User: The target is FAD assembly factor SdhE.

Target sequence: MPDQSRLRGPRLGCILPGKFEEGSMVEQVELNRLFWHSRRGMLELDVLLVPFVQEVYATLNQVDRDLYVRLLTCEDQDMFGWFMERSESQDPELQRMVRMILDRVQPK

Starting minibinder: PLFASPGNLSEAEFRRENAPMLRRYARLVRNVQRRQGKSPAEAEALIEILIDRFYRRYLRLNQ

Computed backbone of the complex, before any changes:
């Protein structure tokens, strides 16, 4: 019977790291999906999150992109409290992302 | 608690009781709107909508 090593044999890793995706179409689909997830139905958050996705997310390294995605899994009321500085996340990485979002919109 | 207020406040009372938070939020929104090329009038109109939504949410949470 056929075996399952077919996916292992080829130089599946021969795809260079620069193959982020051959077309910006894949990146565009991911950004569109993230854009819709950033719309929380709580307009008070949307006015902060949506511009961040549109202006900043694509410039982040992968660690910070993953951190933003994790922020989106939090409850809206928790995030809002963090953005209003009424509370802080107990996760220092999430709190770092919150600060990053705020610092970009608090010019002097 | 998201809003620092007891009982069922009128909107005017709600704005007074939460004034520091609302002022901070309005500043953030003005900055975001300015970065996106919105006029000050557009930013203020949006802020009023947002504060009204805060008050409406406060009312729902205190039912």
């Amino acid at each position: 019977m056929p075996d399952q090593s077919r996916l292992r044999g080829p130089r599946l890793g021969c795809i260079l790291p620069g193959k982020f995706e051959e077309g910006s179409m894949v990146e565009q689909v991911e950004l569109n999906r993230l854009f819709w997830h950033s719309r929380r139905g709580m307009l008070e958050l949307d006015v902060l999150l949506v511009p961040f996705v549109q202006e900043v997310y694509a410039t982040l390294n992968q660690v910070d992109r993953d951190l933003y995605v994790r922020l989106l899994t939090c409850e809206d009321q928790d995030m809002f409290g963090w953005f209003m500085e009424r509370s802080e996340s107990q996760d220092p990485e999430l709190q770092r992302m919150v600060r990053m979002i705020l610092d970009r919109v608090q010019p002097k | 608690p998201l809003f620092a207020s007891p009982g069922n406040l009128s909107e005017a009372e709600f704005r007074r009781e939460n004034a520091p938070m609302l002022r901070r939020y309005a500043r953030l929104v003005r900055n975001v709107q300015r970065r996106q090329g919105k006029s000050p009038a557009e930013a203020e109109a949006l802020i009023e909508i947002l504060i009204d939504r805060f008050y409406r949410r406060y009312l729902r949470l205190n039912q």

Expert: Every structure and binding outcome discussed here is computed rather than measured.

User: In the first round, binder R35 sits near the like-charged target R104. Would R to E at position 35 hurt how this binder sticks to the target?

Expert: No, no real effect is predicted. The glutamate forms a salt bridge with target R104, but that pairing seems to count for little. The starting design remains the parent sequence.

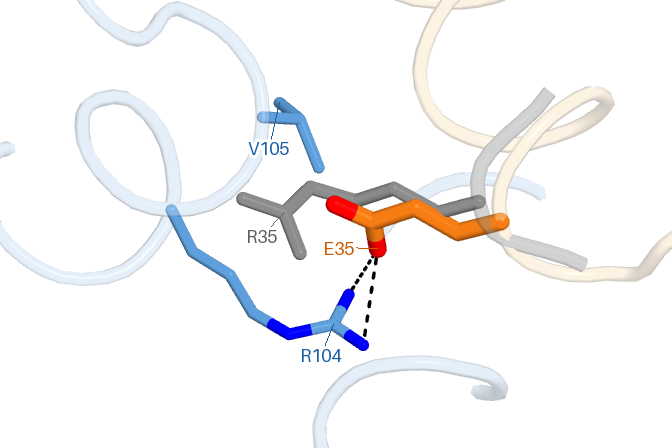
R to E at position 35, with the old side chain gray, the new one orange, and target R104 and V105 blue. In every panel, a dashed line is a polar contact in that particular model; the description keeps to bonds found in a majority of the models.

User: Binder R24, in the first helix, lies against target M84 and forms a salt bridge with E85. Classify the effect of R to Q at position 24 on binding as increased, decreased, or unchanged.

Expert: Unchanged, in the prediction. Glutamine hydrogen-bonds to the backbone of target M84, and binder M21 reaches target F80, perhaps offsetting the lost salt bridge.

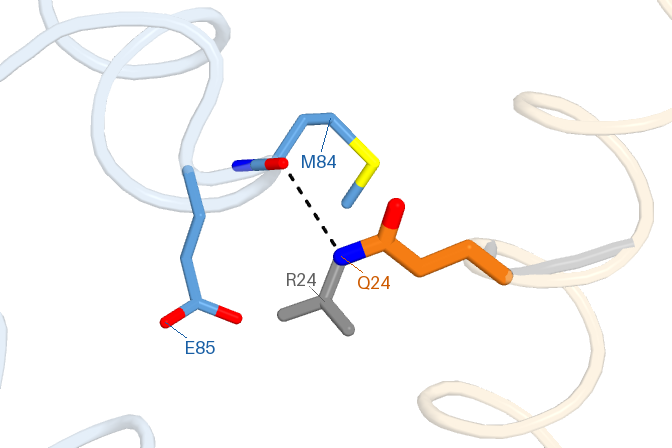
R to Q at position 24 beside target M84 and E85, with the old binder overlaid on the new pose.

User: Binder A4, in a loop, grazes target R86. What does A to W at position 4 do to the strength of the complex?

Expert: Nothing notable is predicted. Tryptophan finds no lasting contact with the target, so its large ring probably goes unused.

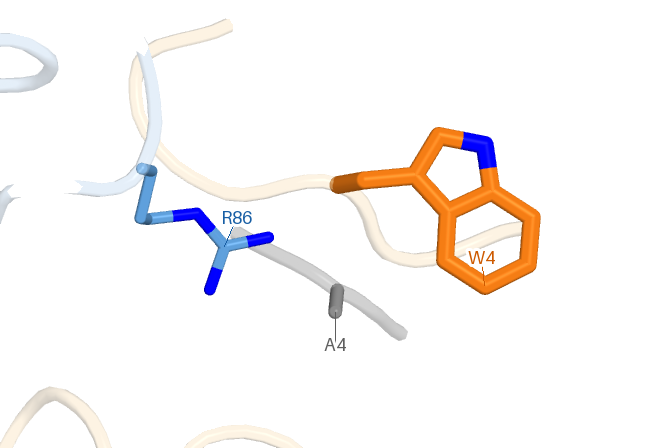
A to W at position 4, with target R86.

User: Binder L2, also in the loop, rests on target F80 and hydrogen-bonds through its backbone to target R86. Would L to P at position 2 hurt binding?

Expert: No, binding is expected to stay similar. Proline makes no stable contact, and binder R57 comes away from target M42, which suggests these contacts are dispensable.

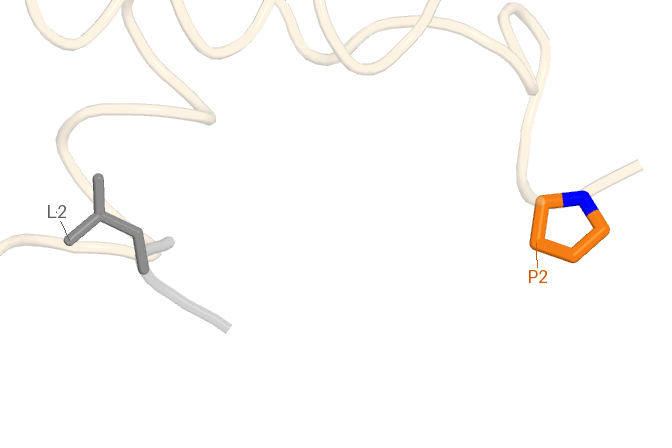
L to P at position 2, with the old binder overlaid on the new pose and no target residue near enough to draw.

User: Binder P1 has no consistent contact with the target. Does P to D at position 1 leave binding increased, decreased, or unchanged?

Expert: Unchanged, as modelled. Aspartate doesn't engage the target either, so its charge likely has no partner at this tip of the chain.

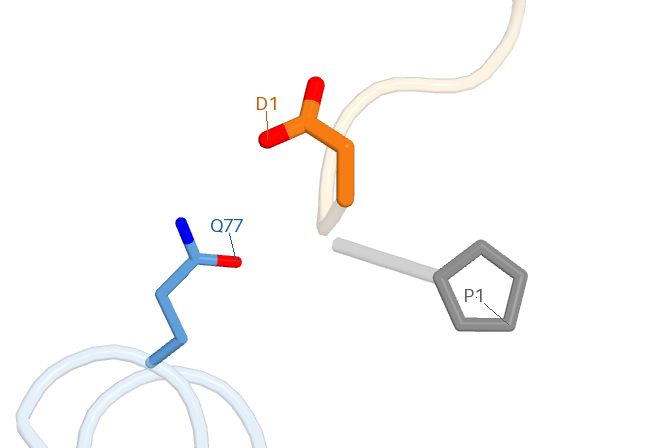
P to D at position 1, with target Q77.

User: What does R to V at position 24 do to the complex, given the arginine's contacts with target M84 and E85?

Expert: Nothing notable to its predicted strength. Valine only brushes target Q106, so the arginine's salt bridge again appears to add little.

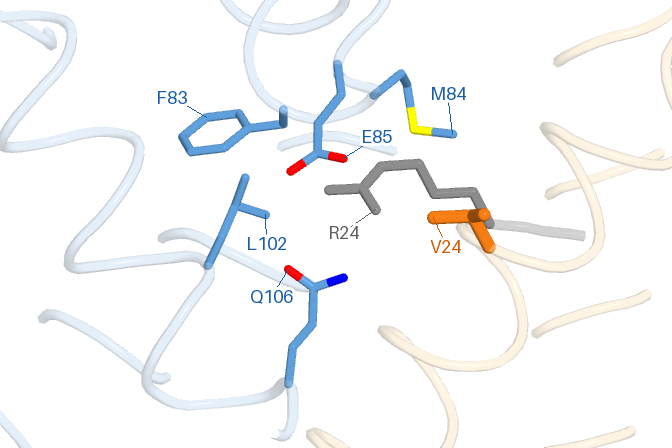
R to V at position 24, with target M84, E85 and Q106.

User: Binder L61, in the second helix, just reaches target Q77. Would L to I at position 61 hurt binding?

Expert: No, the prediction shows little difference. Isoleucine skims the same residue, probably too lightly for shape to matter. No mutation so far is carried forward.

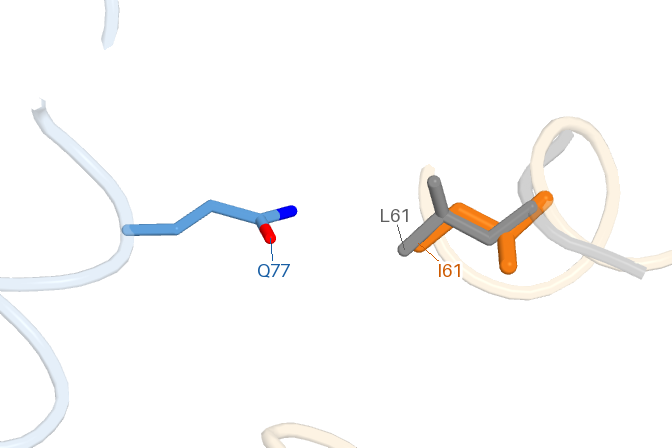
L to I at position 61, with target Q77.

User: Binder V32, in the first helix, sits against target P51 and V105. Classify the effect of V to T at position 32 on binding.

Expert: Increased, by prediction, so T32 enters the parent sequence. Threonine keeps the contact with target V105 and loses that with P51. It has valine's branched shape with a hydroxyl replacing a methyl, but the contacts don't explain the gain.

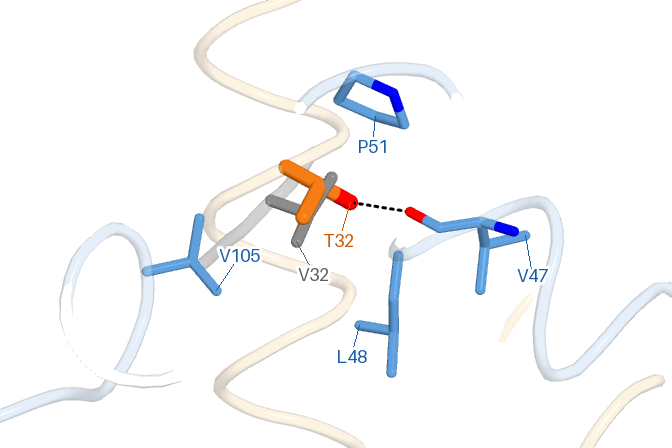
V to T at position 32, with target V47, L48, P51 and V105.

User: In this parent sequence, binder R24 touches target M84 and hydrogen-bonds to its backbone. What does R to Y at position 24 do to the strength of the complex?

Expert: It is predicted to strengthen it greatly, and Y24 is kept. Tyrosine lies against target M84 and Q106, with hydrogen bonds to Q106 and the backbone of F83. A rigid ring with a polar tip probably spans this patch in a way that arginine, glutamine and valine don't.

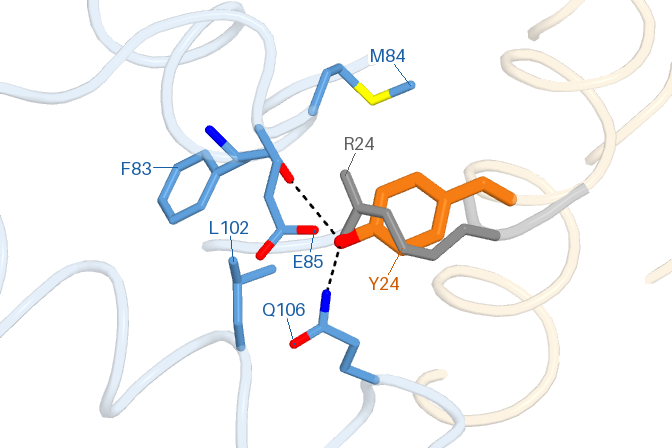
R to Y at position 24, with target F83, M84 and Q106.

User: Binder L28, a helical turn along, nestles among target L48, L102, V105 and Q106. Would L to I at position 28 hurt binding?

Expert: Yes, it's predicted to hurt. Isoleucine retains only target V105. It is just as hydrophobic, but branching nearer the backbone likely keeps it from filling the pocket.

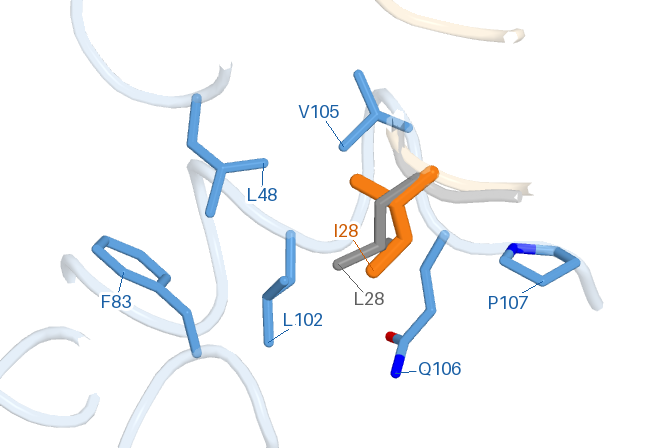
L to I at position 28, with target L48, L102, V105 and Q106.

User: With binder L28 back in that largely hydrophobic pocket, classify the effect of L to S at position 28.

Expert: Sharply decreased predicted binding. The variant can't be placed reliably on the target, so its contacts are unknown. Serine is presumably too small and polar to stand in for leucine.

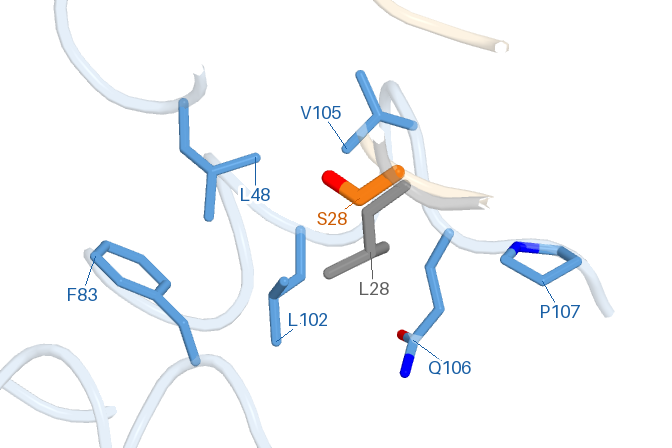
L to S at position 28, overlaid on the parent's pose near target L48, L102 and V105.

User: Binder Y25, in the first helix, touches target E44, F80 and M84 and hydrogen-bonds to the E44 backbone. What does Y to L at position 25 do to the complex?

Expert: It weakens the modelled complex considerably. Leucine keeps only target M84, and binder R53 loses its salt bridge to target E44. New contacts from binder Q36 to target Q54 and binder L46 to target L43 don't compensate. Tyrosine's reach and hydroxyl probably anchor this region.

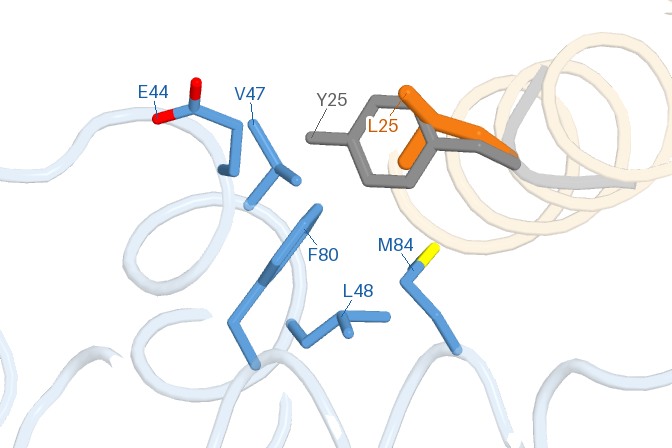
Y to L at position 25, with target E44, F80 and M84.

User: Binder Q36, further along that helix, meets target P51 and hydrogen-bonds to target E55. Would Q to H at position 36 hurt binding?

Expert: Yes, it's predicted to hurt badly. No trustworthy bound arrangement emerges, so the reason is uncertain. Histidine's stiffer ring may be unable to reproduce glutamine's hydrogen bond.

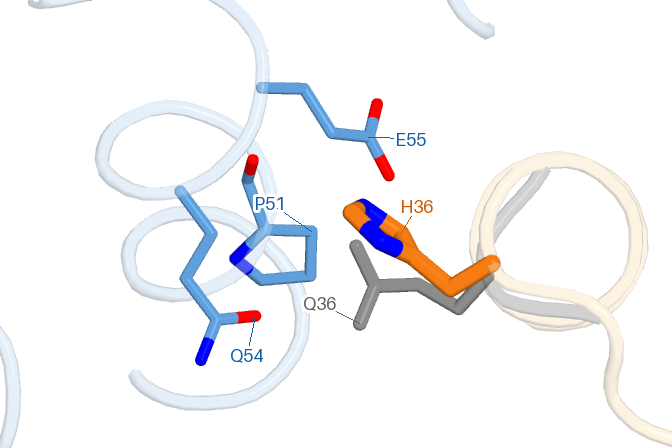
Q to H at position 36, overlaid on the parent's pose near target P51, Q54 and E55.

User: Binder L28 still contacts target L48, L102, V105 and Q106. Is binding increased, decreased, or unchanged by L to V at position 28?

Expert: Decreased, as computed. Like isoleucine, valine holds only target V105. Both fare better than serine, suggesting that hydrophobicity does part of the job and leucine's shape the rest.

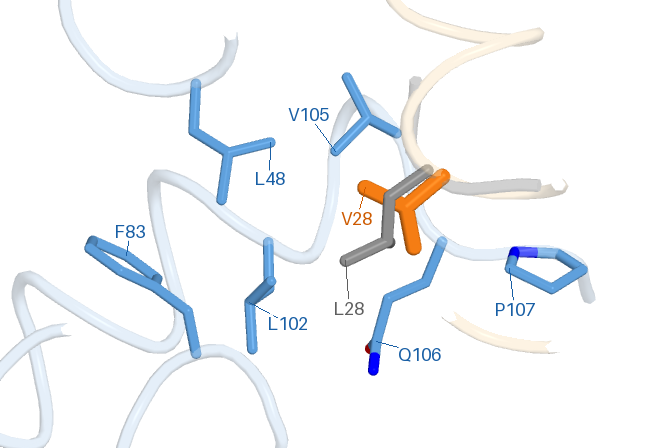
L to V at position 28, with target L48, L102, V105 and Q106.

User: Binder L50, in the second helix, presses against target L43, E44 and V47. What does L to I at position 50 do to the strength of the complex?

Expert: Weakens it, according to the prediction, so leucine stays. Isoleucine touches the same residues, and binder Q36 gains a hydrogen bond to target Q54, leaving the loss unexplained by contacts. Isoleucine's branching may suit this helical site less well.

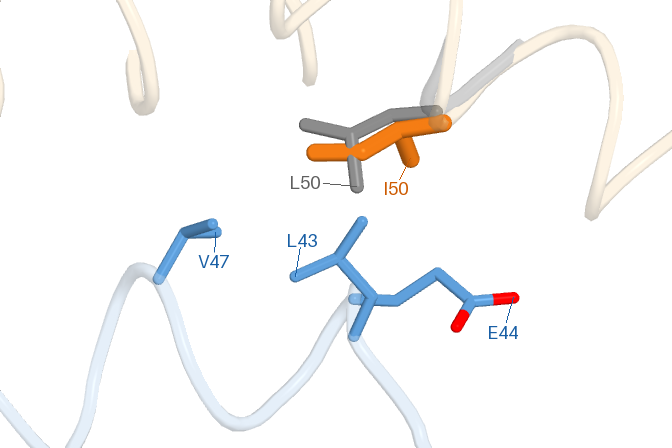
L to I at position 50, with target L43, E44 and V47.

User: Binder F54, in the same helix, leans on target E44 and F80. Would F to M at position 54 hurt binding?

Expert: No, it's actually expected to help, and M54 joins the parent sequence. Methionine keeps both contacts and adds a backbone hydrogen bond with target E44. Its flexible chain may let the helix settle more comfortably than the ring does.

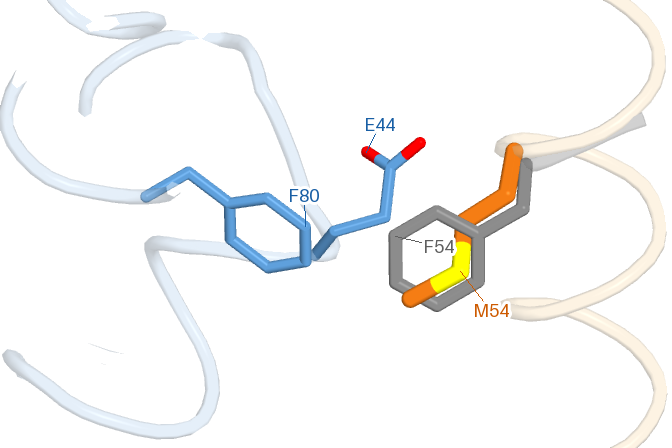
F to M at position 54, with target E44 and F80.

User: Nearby, binder R57 touches target M42 and forms a salt bridge with target E44. Classify this round's mutation, R to L at position 57.

Expert: Unchanged in predicted binding, so it isn't kept. Leucine only grazes target M42, while binder T32 shifts from target V105 to P51. The lost salt bridge may matter little because binder R53 also pairs with target E44.

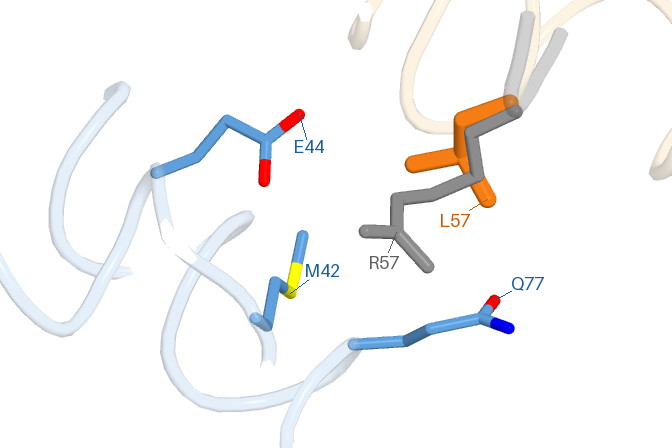
R to L at position 57, with target M42, E44 and Q77.

User: Which design ranks highest overall?

Expert: The one combining V to T at position 32, R to Y at position 24 and F to M at position 54. It is predicted to bind far better than the start, with a confidently modelled interface.

Its sequence: PLFASPGNLSEAEFRRENAPMLRYYARLVRNTQRRQGKSPAEAEALIEILIDRMYRRYLRLNQ

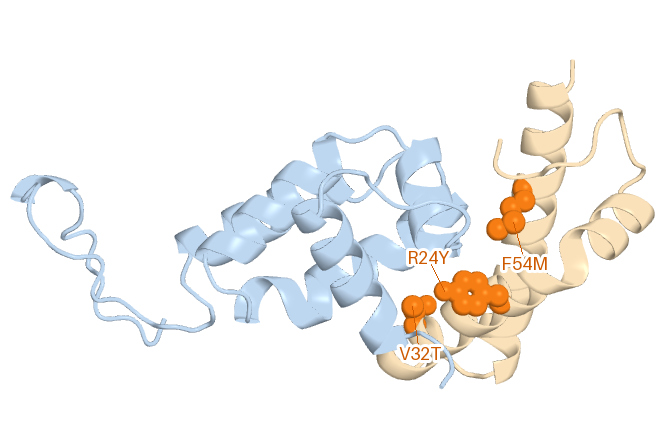
The whole final complex, with the target pale blue, the binder pale orange, and side chains that differ from the start as orange spheres.

User: What does this target want from a binder?

Expert: On the binder's first helix, the predictions favor tyrosines at 24 and 25, whose rings meet target M84 and which hydrogen-bond to the target's backbone. They also favor leucine at 28 for the pocket around target L48, L102 and V105, threonine over valine at 32, and glutamine at 36 facing target E55. On the second helix, they prefer leucine at 50 and methionine at 54, both beside target E44.

They argue most strongly against leucine at 25, serine at 28 and histidine at 36, and also against side chains that branch next to the backbone at 28 or 50. The mutations tried at binder positions 1, 2, 4, 35, 57 and 61 make little difference. Predicted affinity here seems to depend more on side-chain fit and well-placed hydrogen bonds than on extra salt bridges.